# Side-chain swaps in a minibinder against a Streptomyces ParB N-terminal domain-containing protein

The target is a ParB N-terminal domain-containing protein from Streptomyces, possibly just one domain of it, and the binder is an 80-residue minibinder. Nothing here is measured: every structure and outcome comes from computation.

Target sequence: MTTAVERLRADSEAVRIIETFAGRGEIALFSMKELRRIGKHRSLRGQALTHITEMLRARKLEYLPIRLPRNQDHHIVAWRRGTPGTELLERVQWLSREAGSHGAAVRLSDDETVHLYRAALAERDRRA

Starting design: SSAEEILQFLILLIKRVVKELKKNRKKFSRETREKFVRLLKKVVRQTFSYYARDAPEETKKAYKRKANKLEERIERELLE

Co-folded model of the target and the binder:
Amino acid sequence: MTTAVERLRADSEAVRIIETFAGRGEIALFSMKELRRIGKHRSLRGQALTHITEMLRARKLEYLPIRLPRNQDHHIVAWRRGTPGTELLERVQWLSREAGSHGAAVRLSDDETVHLYRAALAERDRRA
Amino acid sequence: SSAEEILQFLILLIKRVVKELKKNRKKFSRETREKFVRLLKKVVRQTFSYYARDAPEETKKAYKRKANKLEERIERELLE
């Protein structure tokens, strides 16, 4: 029972991520509330952010902010590497990682994250 | 234009990074600050060049001047 229920939940989580991402194209905006629910967490505390990070990486999704927000009303932007129109996203991600490796984390506000998402969509649409 | 909006966002983000590095200056050696300057200048050059590639020549020149000015500011703020 428990193992079968766990497998059904894991399959459902994978389906919801794939369906949500596909429904939003190659560049997607997720709320942390959505990701919490997909990961079957009651809150974003404890191991929730670690599990969500693993879930995104298992689906080979790049994302920003590089440290997931703990606030359920905040968002991330997710994409697959090499997607047309993601140059700004990849530059911001690279800068954030490089600065973080030296102890100077770039902290994107939620407004900045949503702005990056909209900018990436506009760039993709211009090139299409 | 979407290119101008994207570049404006990059400028604001870089200014925020510079502000944080200045605020925490005591945590960083000059060598570390030089590495950040090189990193930030690389981001500026590569991003402005990317979004300027399809622009009219006068716009390309304007973007290059903006990029050079931002790079000079980064160096001044973090090394001087």

The starting design lays two helices against the target. On binder helix 1, I6 meets target L88 and A119, F9 rests against E112, H115 and L116, and L13, V17 and L21 touch V92, V106 and A104, respectively. Binder R16 forms a salt bridge with target E112 and a hydrogen bond to the R107 backbone.

On helix 2, binder F36, L39, L40 and V43 cover the target stretch from W94 to H102. Further along, Q46 hydrogen-bonds to target R91, Y50 meets E87, and Y51 hydrogen-bonds to the L88 backbone. Every swap is in the binder, and each step starts from the best design so far and is compared with it.

## Step 1: F9Y

With F9Y in the binder, the target is predicted to find it a looser partner. F9 lies against target E112, H115 and L116, whereas the variant cannot be placed reliably. Tyrosine adds only a hydroxyl, so the site may lack room or a bonding partner for it.

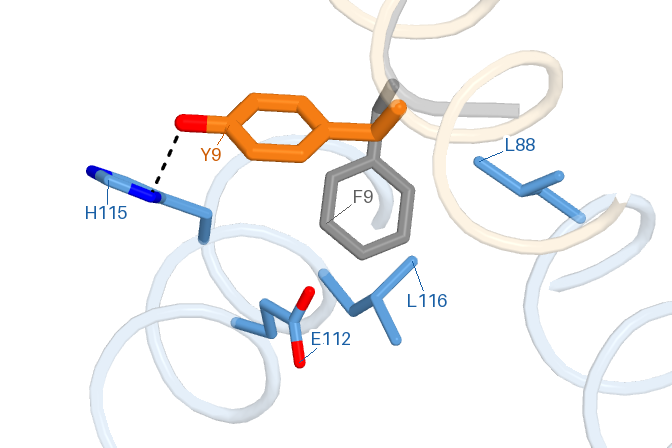
F9Y near target L88, E112, H115 and L116, with the old side chain gray, the new one orange and target residues blue. Throughout, dashed lines are the polar contacts of just the one model drawn; only those that persist from model to model count as bonds in the text.

## Step 2: E5M+R16M+K42E

Evaluated together, E5M+R16M+K42E hurt predicted binding. Binder E5 only grazes target H115 and K42 has no steady partner, so the likeliest cost is R16, whose salt bridge and hydrogen bond methionine cannot reproduce. The variant's position is too uncertain to confirm this.

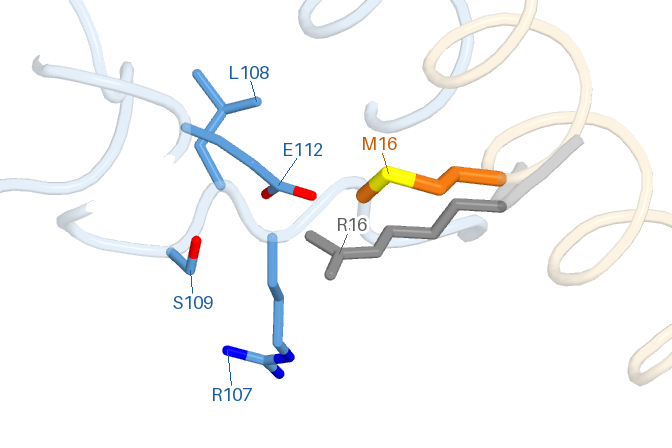
R16M beside target R107, L108, S109 and E112.

## Step 3: L13E+F36L+Y50E

Following L13E+F36L+Y50E, modelled binding is reduced. No dependable pose emerges. In the old arrangement, L13E would put a charge against nonpolar target V92, Y50E would face the like charge of E87, and F36L would take a ring away from A99 and H102. Any of these could contribute.

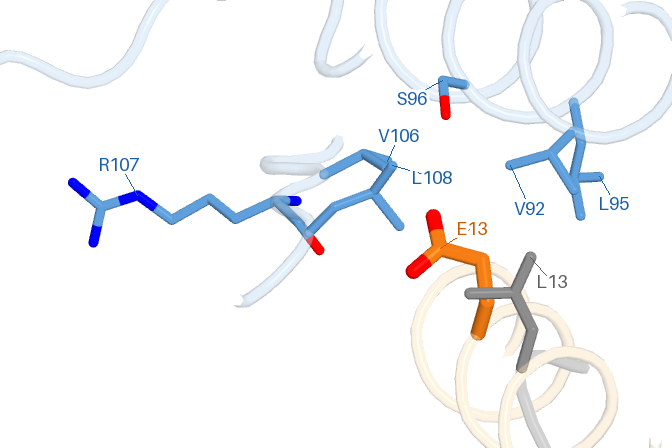
L13E among target V92, L95, V106 and L108.

## Step 4: R16E+V17A+R53L

If R16E+V17A+R53L is introduced, the computed verdict is impairment. R53L removes a positive charge near target R127, but R16E reverses the charge facing E112 and V17A shortens the side chain touching V106. Those costs may outweigh any relief, though the variant has no reliable placement. The starting design remains the best so far.

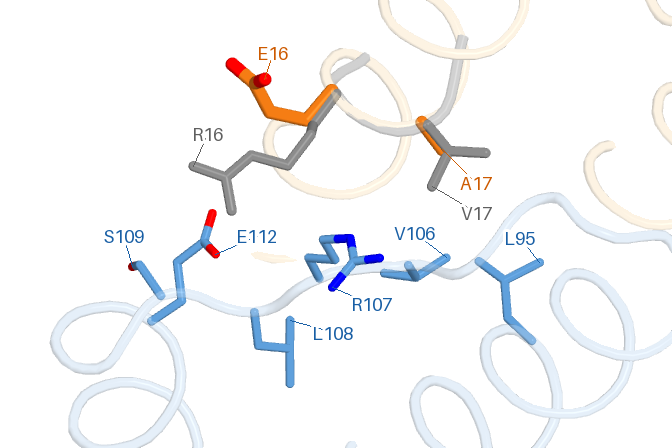
R16E+V17A laid onto the earlier design's pose, near target L95, V106, R107 and E112.

## Step 5: N24R+L39M+T47S

With N24R+L39M+T47S built in, the target is expected to find a far tighter partner. Binder N24 has no lasting contact, while the longer R24 reaches target G103 and hydrogen-bonds to its backbone. Arginine suits such a loop, where backbone carbonyls can be exposed.

M39 keeps leucine's contacts with target W94 and E98, and S47, like threonine, only brushes R91. Binder L10 also gains contact with target L88. No one swap can take the credit, and all three are carried forward.

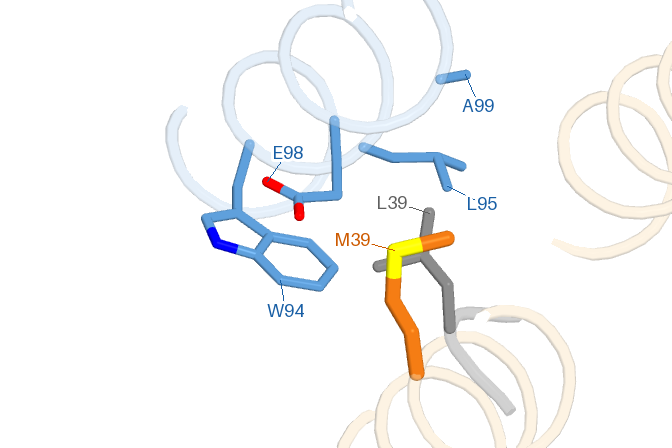
L39M beside target W94, L95, E98 and A99.

## Step 6: L21I+R24F+F36L

On evaluation, L21I+R24F+F36L hurts computed binding. I21 still touches target A104 and L36 still touches H102, but F24 gives up both the contact and the hydrogen bond with G103. Binder I6 also leaves target A119. These losses at opposite ends of helix 1 may explain the decline.

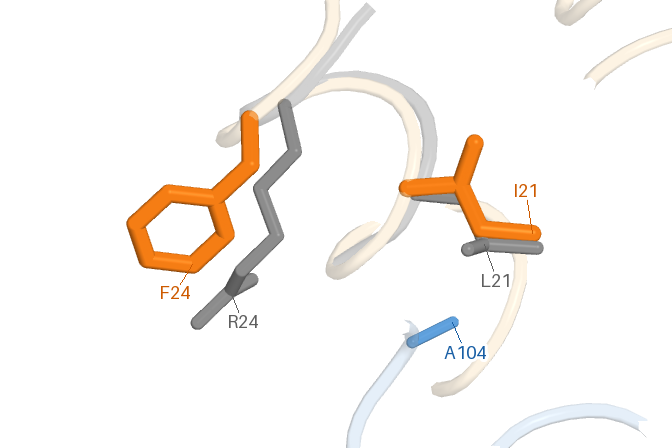
R24F+L21I near target A104, with the old binder laid onto the new pose.

## Step 7: R16N+R24T+Q46D

After R16N+R24T+Q46D, predicted binding is sharply reduced. N16 hardly reaches target E112 and loses the bond to R107, while T24 merely skims H102, G103 and A104. Binder position 46 stays marginal to target R91. The two short replacements probably cannot span the gaps that the arginines bridge.

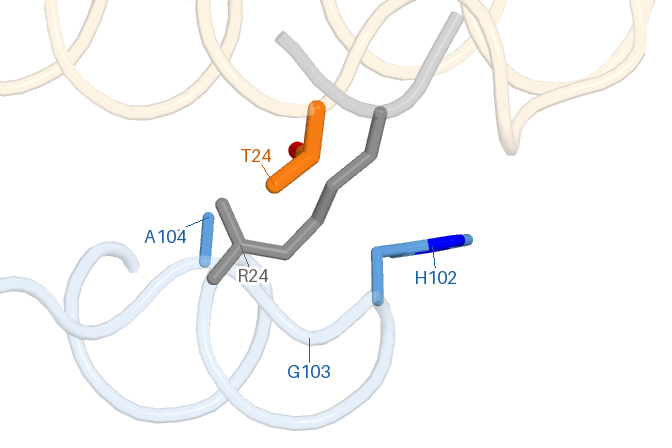
R24T beside target H102, G103 and A104.

## Step 8: F36K+V43H+Y50F

For F36K+V43H+Y50F, the modelled verdict is impairment. K36 trades target H102 for a salt bridge with E98, and H43 meets L88 and R91 instead of W94. F50, lacking the hydroxyl, loses a hydrogen bond to target E123 and moves from E87 to T83 and P84. The binder shifts and its R24 leaves target G103, so the new salt bridge apparently does not cover the losses.

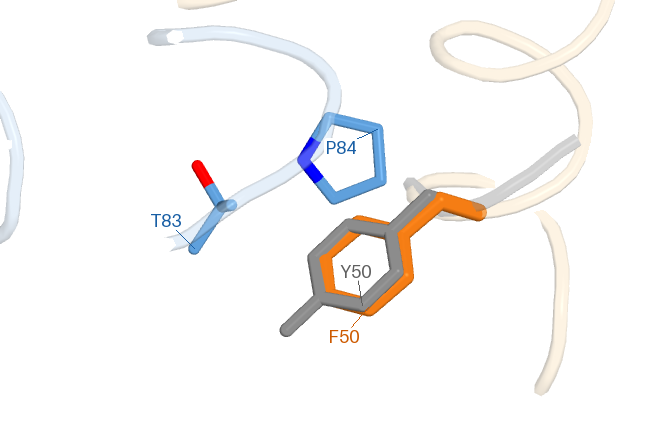
Y50F near target T83 and P84, with the old binder laid onto the new pose.

## Step 9: V43H

With V43H alone, the target is predicted to find the binder a looser partner. V43 touches target W94, while H43 lies against E87 and L88 in a different pose. In this sequence, the larger, more polar ring seems to disturb how the binder sits.

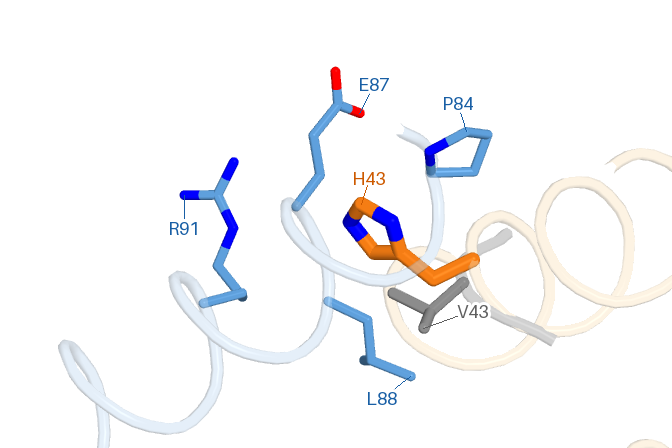
V43H near target P84, E87, L88 and R91, with the old binder laid onto the new pose.

## Step 10: S2V+L12K+M39R

Assessed together, S2V+L12K+M39R help predicted binding. V2 exchanges serine's hydrogen bond to target R126 for nonpolar contact with A122, and binder position 12 has no steady partner before or after. R39 keeps methionine's contacts with target W94 and E98 and adds a salt bridge to E98.

Arginine plausibly fits because its long stem can lie along a ring while its tip pairs with an acid, although its effect is not isolated. All three swaps join the best design so far.

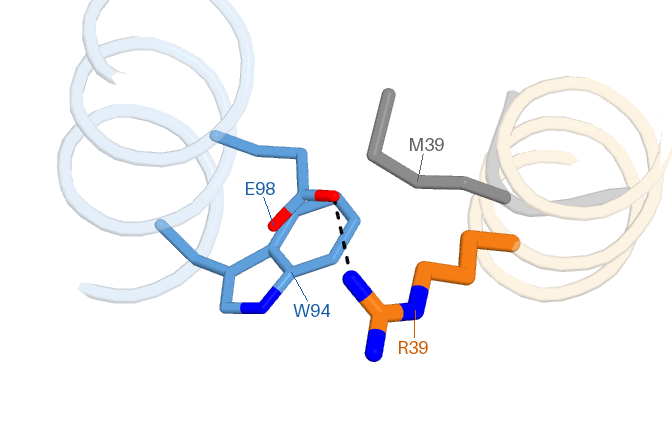
M39R beside target W94 and E98.

## Step 11: R16K+F36N+R53Y

Following R16K+F36N+R53Y, computed binding falls steeply. K16 keeps target V106 and the E112 salt bridge and bonds to the R107 backbone, while N36 stays against H102 and adds a hydrogen bond. Y53 loses a salt bridge with target E123, along with the like-charge approach to R127, and binder L21 leaves target A104. These mixed changes do not readily explain so large a drop.

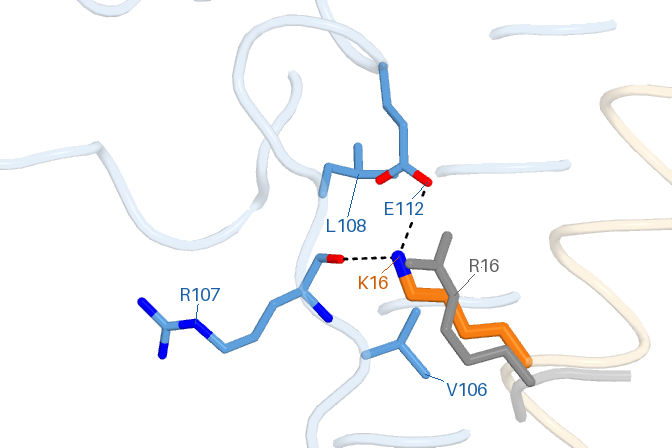
R16K beside target V106, R107, L108 and E112.

## Step 12: V43H

If V43H is introduced now, the predicted verdict is a large improvement. H43 retains valine's contact with target W94, adds R91 and hydrogen-bonds to the R91 backbone, which a valine side chain cannot do. Binder R53 also no longer sits close to target R127. The swap is kept.

The same swap lowers predicted binding in step 9, and the two backgrounds differ only by S2V+L12K+M39R. Those swaps may steady the pose enough for histidine to add contacts without displacing the binder.

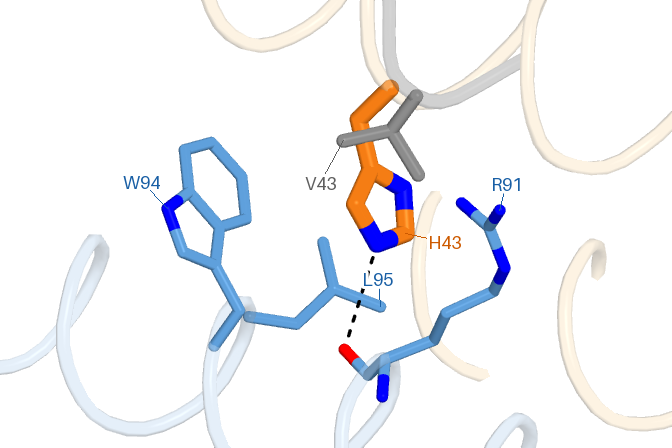
V43H beside target R91, W94 and L95.

## Step 13: V2T+K12L+E20N

With V2T+K12L+E20N engineered in, the target is expected to find a much looser partner. In the best design so far, binder K12 has acquired a salt bridge with target E112, which leucine cannot make. The variant sits differently: L12 meets target A119 and A120, T2 leaves A122 to bond with R124, and N20 touches V106, where glutamate only grazes A104 and A105. The lost charge pair may contribute to the rearrangement.

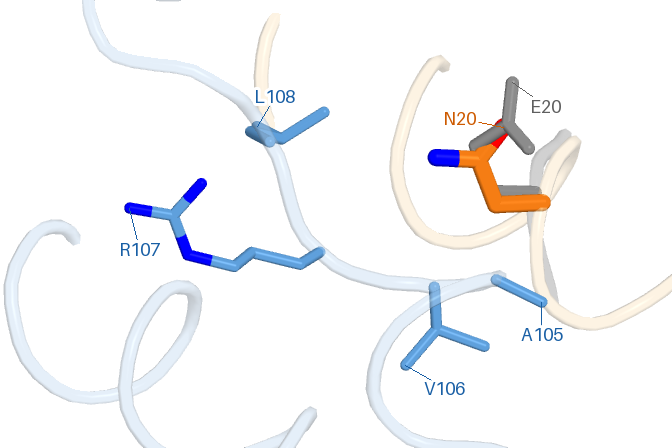
E20N near target A105, V106, R107 and L108, with the old binder laid onto the new pose.

## Step 14: R24Y

Evaluated alone, R24Y neither clearly helps nor hurts modelled binding. Y24 keeps contact with target G103 and A104 but lacks the backbone hydrogen bond, and binder L13 loses target L108. The bond therefore seems dispensable here while a large side chain still covers the loop. R24 stays.

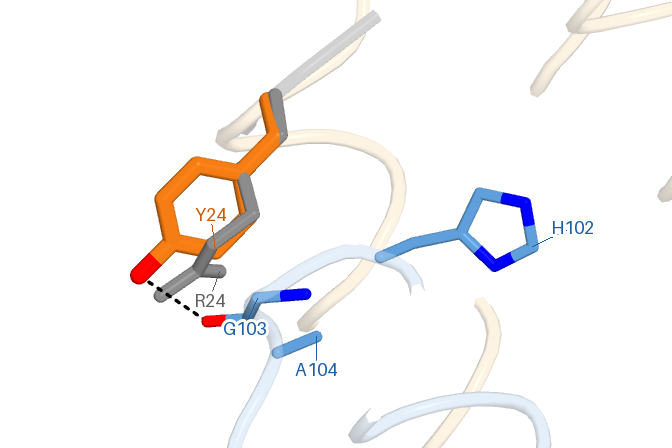
R24Y beside target H102, G103 and A104.

## Step 15: F9Y+F28L+Y51R

After F9Y+F28L+Y51R, predicted binding is greatly reduced. Y9 keeps phenylalanine's partners, L28 scarcely reaches target H102, and R51 loses tyrosine's contact with E87 and its hydrogen bonds to L88 and E123. Elsewhere, binder L10 leaves target L88, while H43 loses its bond to target R91 and S47 its close fit against that residue. The damage is too widespread to assign to one swap.

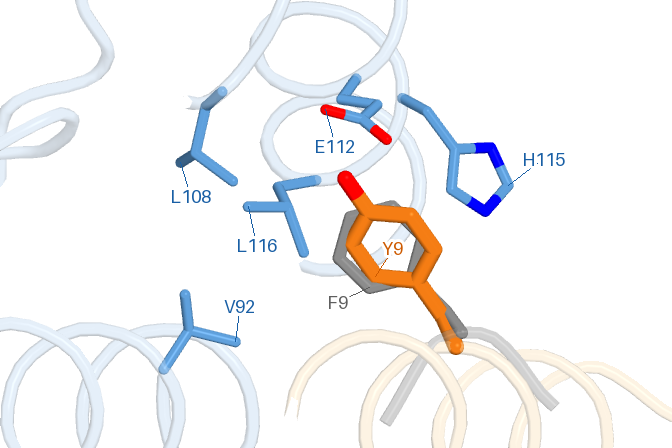
F9Y among target V92, L108, E112, H115 and L116.

## Step 16: F9L+L13Y+Y51N

For F9L+L13Y+Y51N, the computed verdict is essentially no change. The smaller L9 keeps target H115 and gains L88, while the larger Y13 holds V92 and L108 and takes over E112 and L116. N51 loses tyrosine's contacts, but binder V2, E5 and R16 gain interactions with target E123, H115 and V106, respectively. Gains along helix 1 may offset the loss on helix 2. The swaps are not kept.

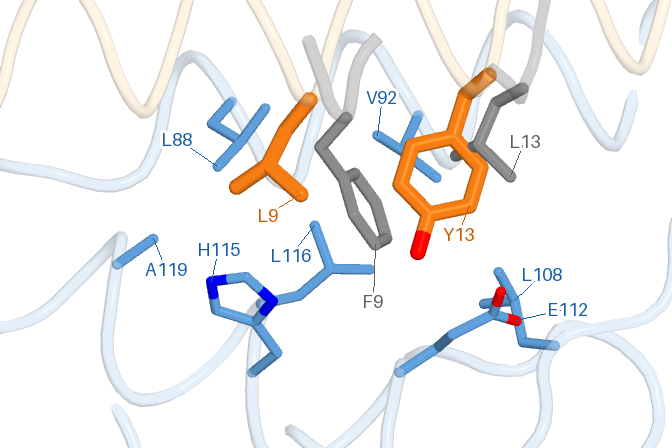
L13Y+F9L among target L88, V92, L108, E112, H115 and L116.

## Step 17: V2L+K12H+L40F

With V2L+K12H+L40F, the target is predicted to find a far looser partner. The variant has no trustworthy placement, so explanations are tentative. Mostly neutral histidine is a poor substitute for lysine opposite target E112, and the bulkier L2 and F40 might crowd target A122 and W94.

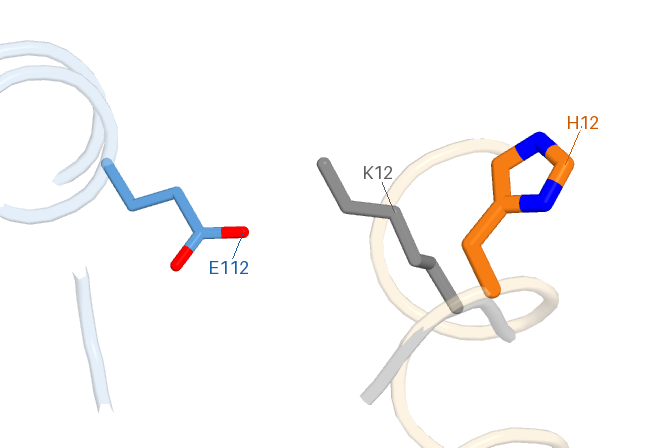
K12H near target E112, with the variant laid onto the earlier design's pose.

## Step 18: L10E+L21Q+S47E

Taken together, L10E+L21Q+S47E badly hurt modelled binding. E47 makes a salt bridge with target R91, and binder F36 gains target E98 and A99. However, E10 loses target R91 and holds a charge against nonpolar L88, while Q21 keeps H102 but loses A104.

Binder V2 and I14 also leave target A122 and L95, and H43 loses its backbone bond. One new charge pair probably cannot repay this much disrupted packing.

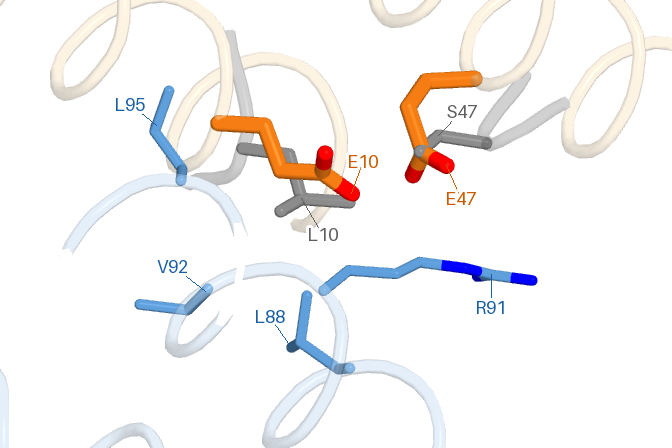
L10E+S47E near target L88, R91, V92 and L95.

## Step 19: S47A

Following S47A, predicted binding drops sharply. S47 lies against target R91 and hydrogen-bonds to it, whereas A47 meets L88 in a different pose. Only a hydroxyl is removed, which suggests that this small polar contact helps hold helix 2 in place.

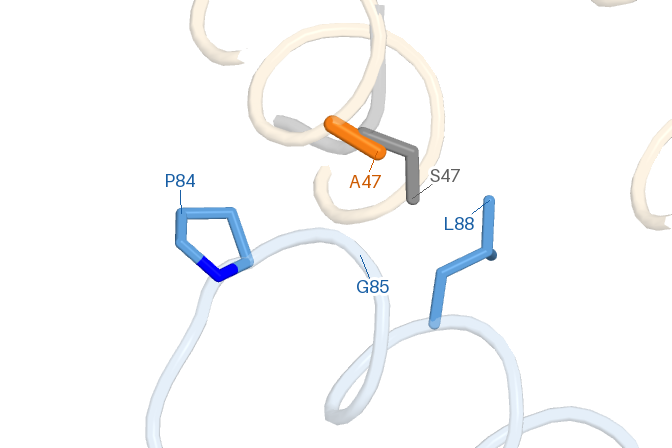
S47A near target P84, G85 and L88, with the old binder laid onto the new pose.

## The final design

The best design overall comes from step 12 and carries S2V+L12K+N24R+L39R+V43H+T47S relative to the start. Its predicted binding is far better than the starting design's, and its interface is modelled with confidence.

Final sequence: SVAEEILQFLIKLIKRVVKELKKRRKKFSRETREKFVRRLKKHVRQSFSYYARDAPEETKKAYKRKANKLEERIERELLE

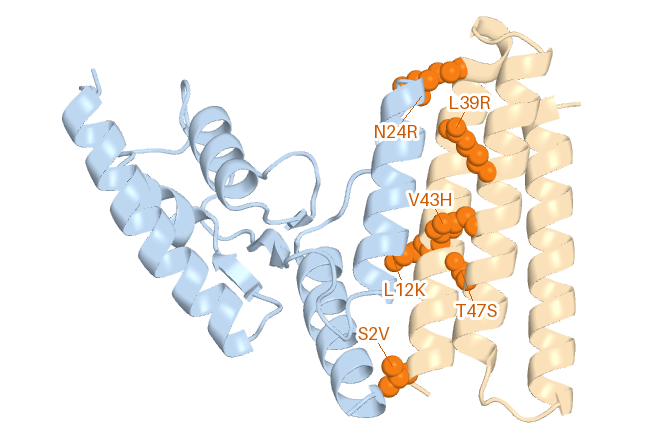
The whole final complex, with the target pale blue, the binder pale orange and side chains that differ from the start as orange spheres.

## What this target wants from a binder

The predictions favor a nonpolar stripe on binder helix 1, where I6, F9, L10, L13, I14, V17 and L21 cover a target surface that includes L88, V92, L95, A104, V106 and L116. Bulk at binder positions 9 and 13 appears partly interchangeable. Around this stripe, they favor long positive side chains facing acids: binder K12 and R16 at target E112, and binder R39 at target E98. At binder position 24, arginine and tyrosine serve about equally against the target's G103 loop.

On helix 2, the clearest single-swap evidence favors histidine at 43 and serine at 47, both hydrogen-bonded to target R91, although histidine helps only once S2V+L12K+M39R is present. Binder F36, Y50 and Y51 supply aromatic contacts whose individual worth is untested, and Y51 can be lost without a net cost in one combination.

The predictions disfavor tyrosine at binder position 9 and alanine at 47. Less directly, the combined swaps argue against acids in the nonpolar stripe and against removing the positive charges opposite target E112. A new salt bridge does not ensure a predicted gain when other contacts are lost with it.